# Editing an antibody Fv against a head-tail connector protein

The target was a head-tail connector protein from Niameybacter massiliensis, possibly a single domain of it. Its site was a largely helical surface of aromatic and aliphatic side chains, bordered by charged residues.

Target sequence: MKEVKTVEDHEAEIKAYLKEHLKVEDDEDDHIITLQMKAGFAYLKNAGVKVESVKRDADNYELYKLAVFMIVGSWYENRSTVITGTISKELEHSLTSIIIQLKNVSAEVV

Starting Fv: VH: QVQLQESGPGLVKPSQTLSLTCSFSGFSLSTNGMAVGWIRQPSGKGLEWLAHIYSRDRKYYNPSLKSRLTISKDTSKNQVSLKITSVTAADTAVYFCARSSNWLHQFSDWGQGTLVTVSS VL: DIQMTQSTSSLSASVGDRVTITCRASQDVGFFLSWYQQKPGKAVKLLIYYAFILQSGVPSRFSGSGSGTDYTLTISSLQQEDFATYFCLQGYSSSWTFGQGTKLEIK

Folding the sequences together gives this model.
Amino acid sequence: MKEVKTVEDHEAEIKAYLKEHLKVEDDEDDHIITLQMKAGFAYLKNAGVKVESVKRDADNYELYKLAVFMIVGSWYENRSTVITGTISKELEHSLTSIIIQLKNVSAEVV
Amino acid sequence: QVQLQESGPGLVKPSQTLSLTCSFSGFSLSTNGMAVGWIRQPSGKGLEWLAHIYSRDRKYYNPSLKSRLTISKDTSKNQVSLKITSVTAADTAVYFCARSSNWLHQFSDWGQGTLVTVSS
Amino acid sequence: DIQMTQSTSSLSASVGDRVTITCRASQDVGFFLSWYQQKPGKAVKLLIYYAFILQSGVPSRFSGSGSGTDYTLTISSLQQEDFATYFCLQGYSSSWTFGQGTKLEIK
Repeated sequence: MKEVKTVEDHEAEIKAYLKEHLKVEDDEDDHIITLQMKAGFAYLKNAGVKVESVKRDADNYELYKLAVFMIVGSWYENRSTVITGTISKELEHSLTSIIIQLKNVSAEVV
Repeated sequence: QVQLQESGPGLVKPSQTLSLTCSFSGFSLSTNGMAVGWIRQPSGKGLEWLAHIYSRDRKYYNPSLKSRLTISKDTSKNQVSLKITSVTAADTAVYFCARSSNWLHQFSDWGQGTLVTVSS
Repeated sequence: DIQMTQSTSSLSASVGDRVTITCRASQDVGFFLSWYQQKPGKAVKLLIYYAFILQSGVPSRFSGSGSGTDYTLTISSLQQEDFATYFCLQGYSSSWTFGQGTKLEIK
């Protein structure tokens, strides 16, 4: 079981994860990815996901990172609200399901 | 509709260069994050990933074959090409091209495949 | 390289059976795992991506599960058209790796 130790460690870890898996080379889109990553954190927080609860369990934290990746990837690749085919619809449904799971873990903190 | 079609020489002699072309429609490599990859399958065997190329020209190669592979794209023609140098009988396979993206990490749409035989 | 192992190369089953096909990674692949169906004379078809998300147009009897290094494709009630070869793929690392395949045959 692994916990992210600081805000800076958490952001740095997720930014590296995003850049690696979005296949970003160099610092070309670094500013945009940082803005979208922070917006993704806010999106999940406003949806009821508490990162401190989620990161207590490695599997839940991996699912959190995937959720941020799905959000940022959608914004990074599609700079409009237009649906880009059936894959986008399936991703939206699945993102909603992931958020519900992460909210349930966050709600355990009374 | 997404469609991809492979074209190749059918028969190649040992030591020559194998050249393959993927022609596709229903998507564009001008779309950021879009990718096309190559996979092969020797008769009666499994699938082997060879390479893929992204819209921003970033390229990934199977490390066991990297010295022999070259992938390239022509965005305006909706084509992706693969070259394999110094072929042997071990390169005899059905060759597929397939669509991917940098955020889905999978092959969503595949061509039907083209058989390439390496024989004297 | 991340090695992907499908320990069962061939599996016999009857229509109506629940079938489970497994795939093991040599290291954590972070849900970047997809499942494919291959039939002779047909294009390869994506079934599952992100380990558990059903591709559009794929019947709901297909499902995916797992995390870390261990992943499973399940067919809840096998149909005649489901007899095929099934492959997993990891898309986590810079070099992507297929499992060896599991051929599902009629009993």

All structures and binding effects here came from prediction, not measurement. Numbering is sequential along each chain, not an antibody scheme. Binder residues are marked VH or VL; unmarked residues belong to the target. Each mutant was compared with the parent sequence, the best design up to that point.

## The CDR3 loops and VL CDR2

The first mutant carried VH S108L, at a CDR3 serine with no stable target contact. Placed in the parent sequence, the edit left predicted binding about where it was and was not kept. Leucine also found no lasting partner, so its greasy surface probably went unused.

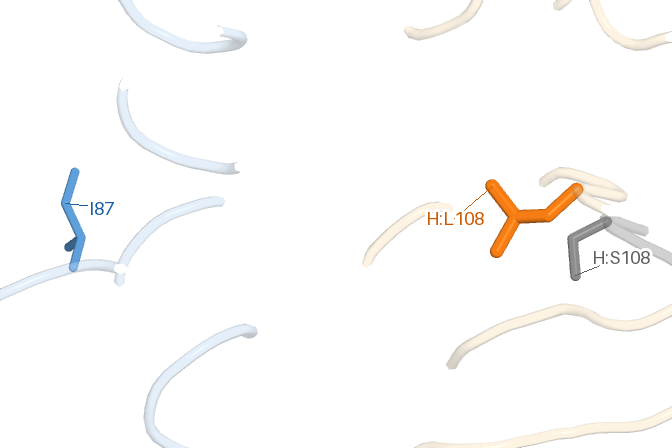
VH S108L is shown with target Ile87, the old side chain in gray, the new one in orange and the target in blue. The close-ups each come from a single predicted structure, whose polar contacts are dashed; only those that persist from model to model count as bonds in the text.

VL I53L changed a CDR2 isoleucine that lay against Ser94. Modelled complex formation seemed unaffected, and the parent sequence stood. Leucine made the same contact, suggesting that either branching pattern fitted.

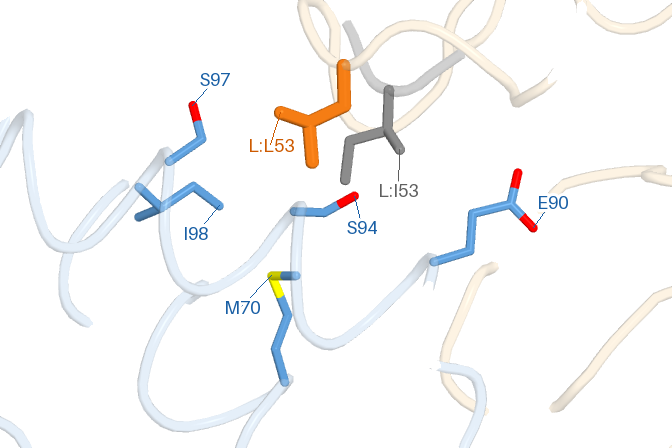
VL I53L is shown with target Met70, Ser94 and Ile98.

VL S94G trimmed a CDR3 serine that had no persistent contact. Predicted affinity held steady, so the edit was left behind. Glycine only grazed Lys23, and the serine side chain had apparently contributed little.

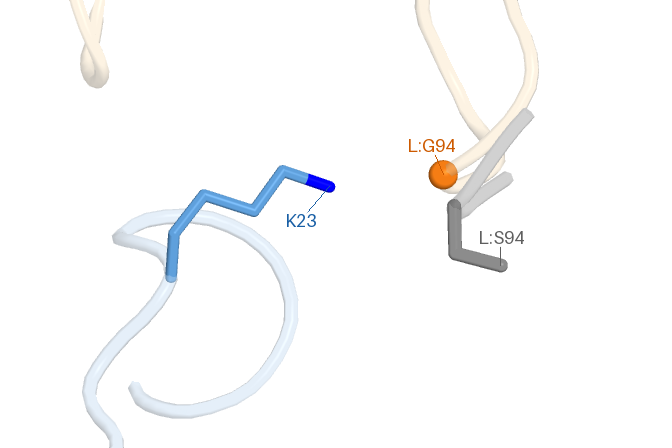
VL S94G is shown with target Lys23.

## Lys23 and the helical face

VH Y60F removed the hydroxyl from a CDR2 tyrosine resting on Lys23. The edit shifted predicted binding favorably and entered the parent sequence. Phenylalanine still lay on Lys23, and VH Arg56 gained contact with Glu28. A ring can cover the hydrocarbon stem of lysine, and the hydroxyl may have cost desolvation without repaying it.

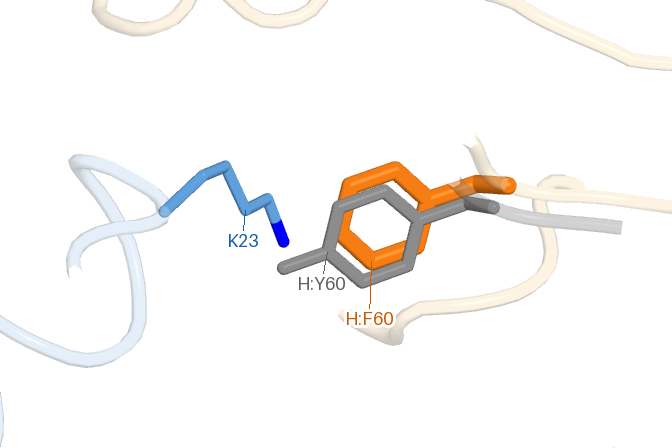
VH Y60F is shown with target Lys23.

VL F31Y added a hydroxyl to a CDR1 ring packed against Glu62, Leu63 and Leu66. It seemed to strongly disfavor the modelled complex and was dropped. The mutant could not be reliably placed on the target. Crowding or burying a polar group beside the leucines was a possible cause.

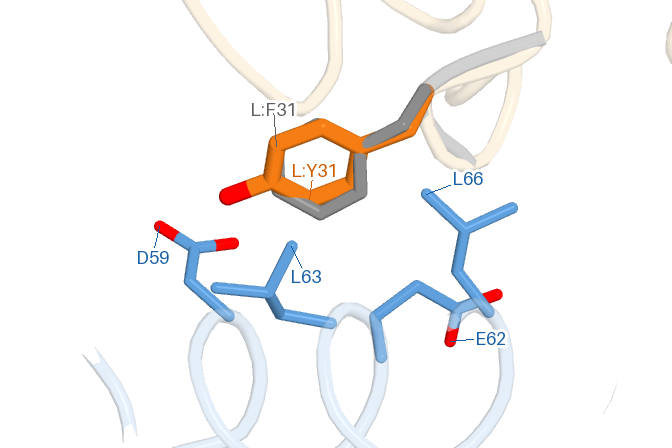
VL F31Y, laid onto the earlier design's pose, is shown with target Asp59, Glu62, Leu63 and Leu66.

The next mutant combined VH N32L with VL G30R, Y50F and Y92W. VH Asn32 had hydrogen-bonded to the Tyr76 backbone, and VL Gly30 had brushed Tyr17 and Glu62. VL Tyr50 had rested on Leu66 and Met70, and VL Tyr92 on His21. With these edits, predicted affinity rose, and all four were carried forward.

VH Leu32 packed on Tyr76, VL Arg30 formed a salt bridge with Glu62, VL Phe50 added Phe69 to its contacts, and VL Trp92 reached Tyr17 as well as His21. VH Asn102 meanwhile let go of Leu22. Broader nonpolar contact and charge pairing plausibly helped, but no single edit could be credited.

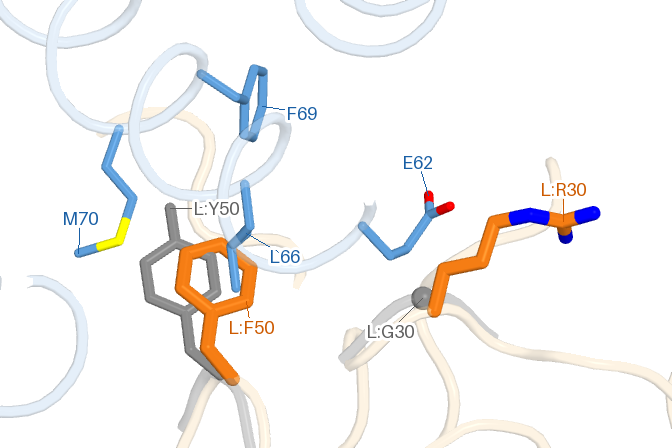
VL Y50F and G30R are shown with target Glu62, Leu66, Phe69 and Met70.

VL F52R replaced a CDR2 ring that touched Leu63 and Ile98. It shifted computed binding favorably and joined the parent sequence. Arginine retained the Leu63 contact and hydrogen-bonded to Ser97 and Gln101. Its hydrocarbon stem and polar tip probably suited this boundary between greasy and polar surface.

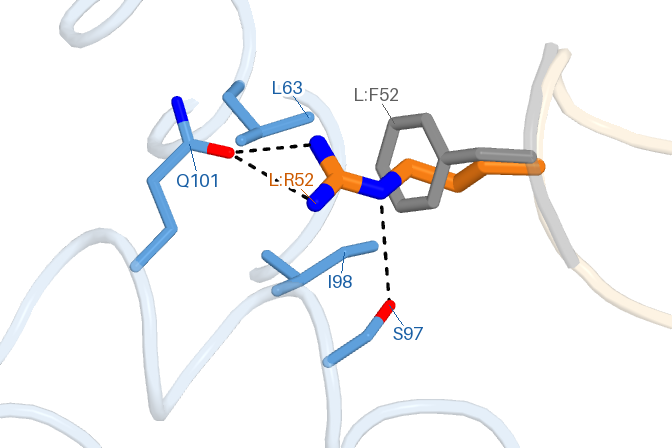
VL F52R is shown with target Leu63, Ser97, Ile98 and Gln101.

## His21 and its surroundings

VL W92H shrank the ring lying across Tyr17 and His21. Relative to the parent sequence, it seemed to strongly disfavor complex formation in the model and was discarded. Histidine hydrogen-bonded to His21 but lost Tyr17, the binder shifted, and the salt bridge from VH Arg56 to Asp29 broke. A larger ring, as in tyrosine or tryptophan, may have seated the Fv better.

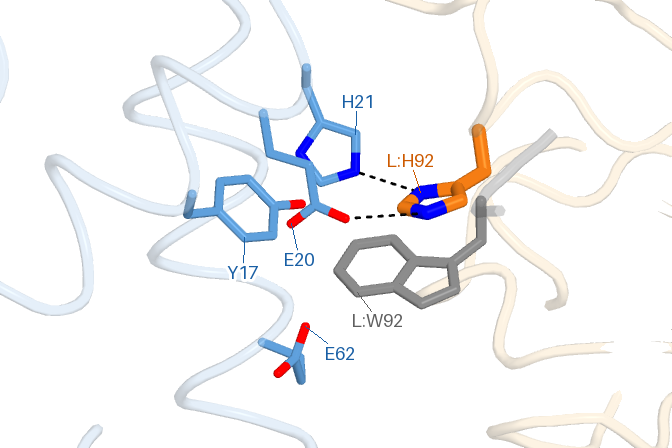
VL W92H is shown with target Tyr17, Glu20, His21 and Glu62.

VH H105S changed a CDR3 histidine that packed on His21 and hydrogen-bonded to its backbone. Predicted affinity fell sharply, and the histidine stayed. Serine held no lasting contact, probably being too short, and the backbone hydrogen bonds from VH Leu32 and VH Gly33 to Glu77 also disappeared.

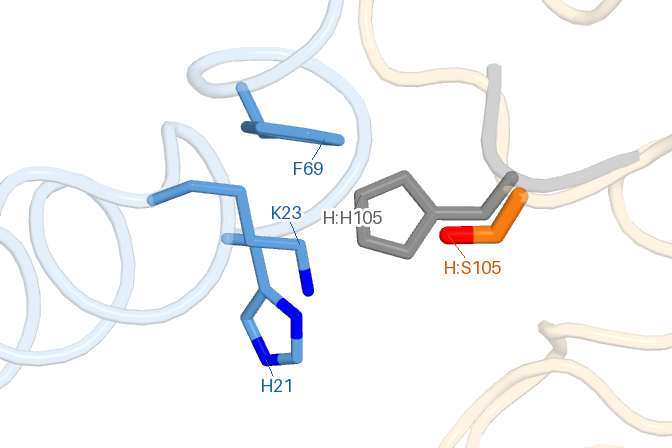
VH H105S is shown with target His21, Lys23 and Phe69.

VH R58K, N102T and W103F came together with VL F32L. VH Arg58 had formed a salt bridge with Glu25, and VH Asn102 had grazed Glu77. VH Trp103 had covered Leu22, Lys23, Phe69, Gly73 and Tyr76, while VL Phe32 had touched Tyr17, His21, Leu66 and Phe69. The set shifted predicted binding very unfavorably and was not adopted.

The binder moved, and VH Lys58 left Glu25 for Lys23 and the Leu22 backbone. VH Thr102 met Glu77, VH Phe103 lay on Gly73, Ser74 and Glu77, and VL Leu32 kept only Leu66. Losing the salt bridge and aromatic packing may have mattered, though the effects could not be separated.

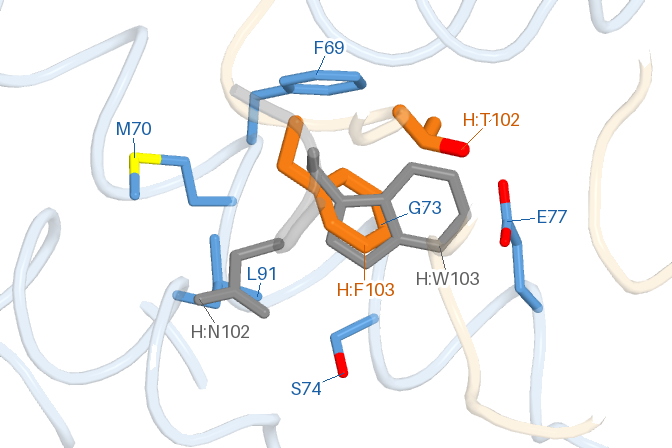
VH W103F and N102T are shown with target Phe69, Gly73, Ser74 and Glu77, the old binder laid onto the new pose.

## The charged border

VL R30Y replaced the arginine paired with Glu62. It seemed to weigh heavily against the modelled complex, and the parent sequence remained. Tyrosine still touched Glu62 but could not form a salt bridge, and the VH backbone bonds to Glu77 were lost. Bulk without positive charge apparently suited this spot poorly.

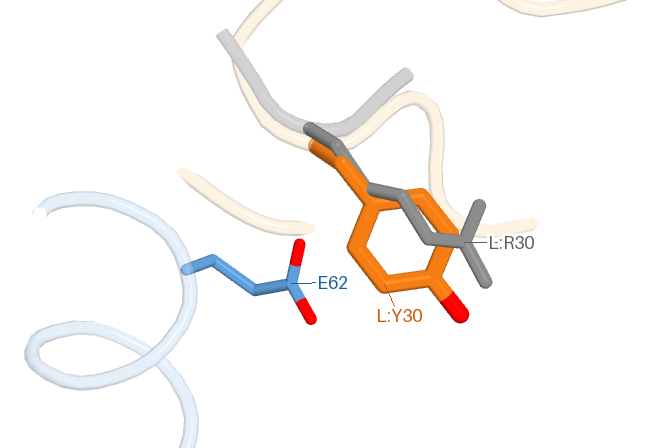
VL R30Y is shown with target Glu62.

VH R56F changed a CDR2 arginine that formed a salt bridge with Asp29 and a hydrogen bond with Tyr76, close to the like-charged Arg79. Computed affinity fell steeply, and the edit was set aside. No dependable binding geometry emerged. Phenylalanine could make neither polar interaction, which probably outweighed any relief of repulsion from Arg79.

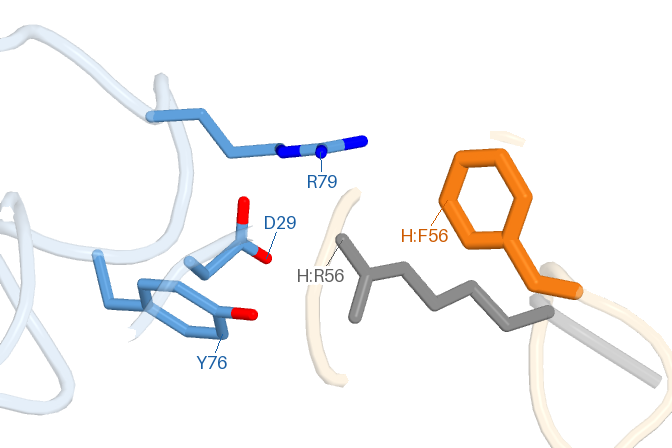
VH R56F, laid onto the earlier design's pose, is shown with target Asp29, Tyr76 and Arg79.

VH F60I exchanged the ring on Lys23 for a branched side chain. It shifted predicted binding unfavorably and was not retained. Isoleucine only skimmed Lys23, and VH Arg56 lost its bond to Tyr76. With phenylalanine ahead of both tyrosine and isoleucine, a flat, nonpolar face seemed the best fit.

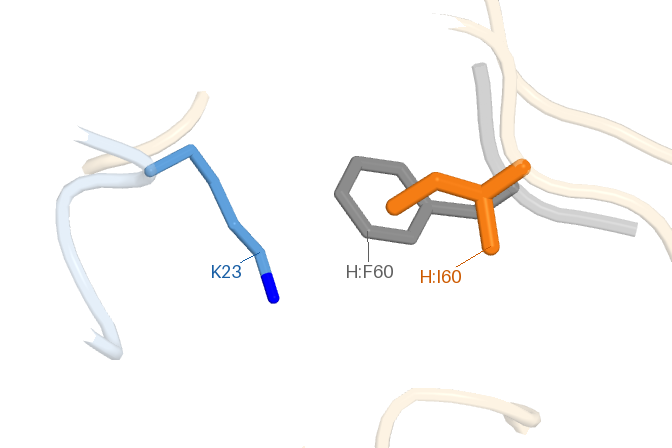
VH F60I is shown with target Lys23.

Another mutant joined VH G33R, R56Y and F60I with VL R30Y. VH Gly33 had bonded through its backbone to Glu77, VH Arg56 had engaged Asp29 and Tyr76, VH Phe60 had covered Lys23, and VL Arg30 had paired with Glu62. The combination seemed to strongly disfavor the computed complex and was dropped. Its placement was uncertain. VH F60I and VL R30Y had each lowered predicted affinity alone, so the part played by the other edits remained unknown.

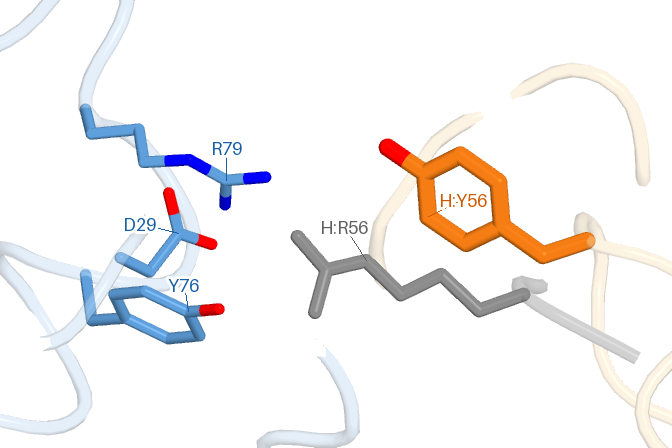
VH R56Y is shown with target Asp29, Tyr76 and Arg79.

VH G33R and R58W were then combined with VL R30K and F32P. VH Gly33, VH Arg58 and VL Arg30 had engaged Glu77, Glu25 and Glu62, respectively, and VL Phe32 had lain among Tyr17, His21, Leu66 and Phe69. Predicted affinity fell sharply, and none was kept. No trustworthy complex was obtained. Proline could have distorted VL CDR1, or arginine crowded the glycine's place, but neither cause was isolated.

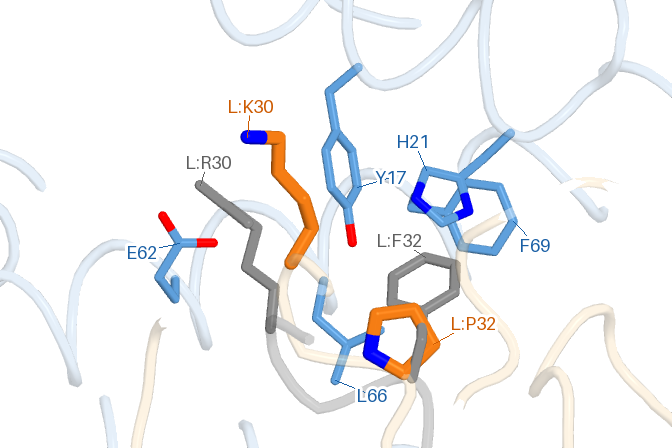
VL F32P and R30K are shown with target Tyr17, His21, Glu62, Leu66 and Phe69.

## Around Phe69

VL F32S removed the ring contacting Tyr17, His21, Leu66 and Phe69. The edit shifted expected binding very unfavorably and was discarded. The Fv could not be positioned with confidence. Small, polar serine probably left this patch unfilled, consistent with the poor predictions for the mutants containing leucine or proline here.

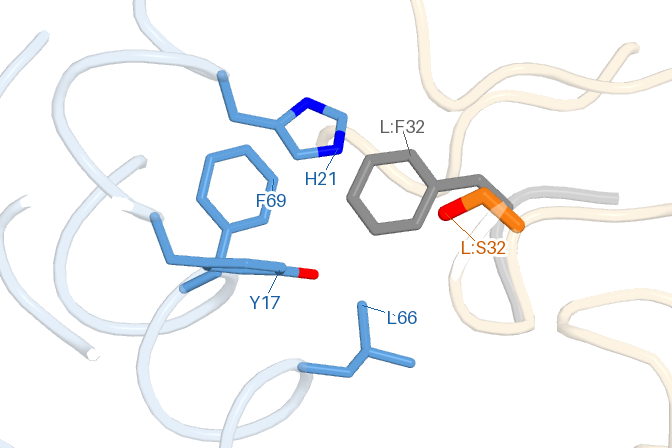
VL F32S is shown with target Tyr17, His21, Leu66 and Phe69.

VH W103R replaced the tryptophan spanning Leu22, Lys23, Phe69, Gly73 and Tyr76. Modelled complex formation seemed essentially unaffected, and the parent sequence stood. Arginine packed on Gly73 and Glu77, while VH Asn102 regained Leu22. That rearrangement may have compensated, though the contacts did not fully explain the tolerance.

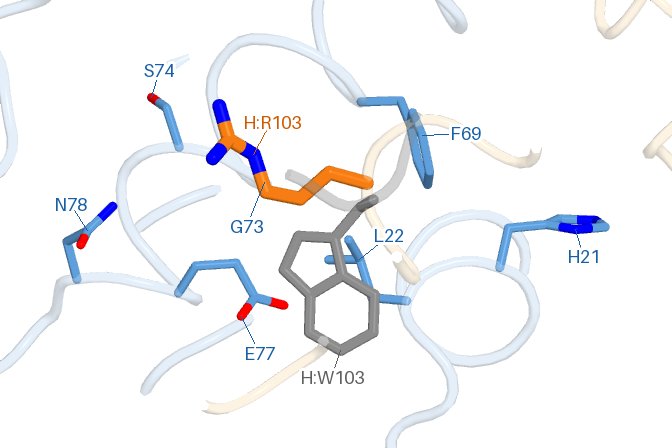
VH W103R is shown with target Leu22, Phe69, Gly73 and Glu77.

## The whole interface

The best design carried VH N32L and Y60F with VL G30R, Y50F, F52R and Y92W. Its interface was confidently modelled, and its predicted binding was far better than that of the starting Fv.

Final Fv: VH: QVQLQESGPGLVKPSQTLSLTCSFSGFSLSTLGMAVGWIRQPSGKGLEWLAHIYSRDRKFYNPSLKSRLTISKDTSKNQVSLKITSVTAADTAVYFCARSSNWLHQFSDWGQGTLVTVSS VL: DIQMTQSTSSLSASVGDRVTITCRASQDVRFFLSWYQQKPGKAVKLLIYFARILQSGVPSRFSGSGSGTDYTLTISSLQQEDFATYFCLQGWSSSWTFGQGTKLEIK

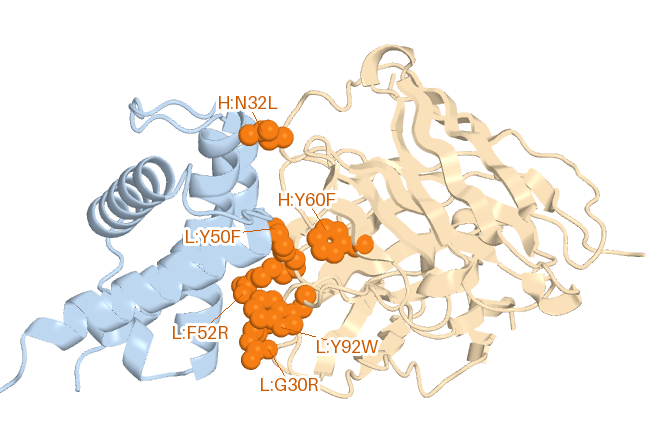
The final complex is shown with the target in pale blue, the binder in pale orange and side chains differing from the start as orange spheres.

The predictions favored an aromatic center: phenylalanine at VL 31 and VL 32 over the patch around Leu66, a large ring at VL 92 against Tyr17 and His21, histidine at VH 105 beside His21, and phenylalanine at VH 60 on Lys23. Around it they favored arginine at VL 30 for Glu62, VH 56 for Asp29, and VL 52 for Ser97 and Gln101. VH Leu32, VH Gly33, VH Arg58 and VL Phe50 also contacted the target but were never varied alone.

The changes to avoid, by these predictions, were shrinking the rings at VL 32, VL 92, VH 60 or VH 105, adding a hydroxyl at VL 31, and trading the arginines at VL 30 or VH 56 for aromatics. VH 108, VL 53 and VL 94 tolerated the edits tried, and VH 103 accepted arginine despite its tryptophan's broad contact.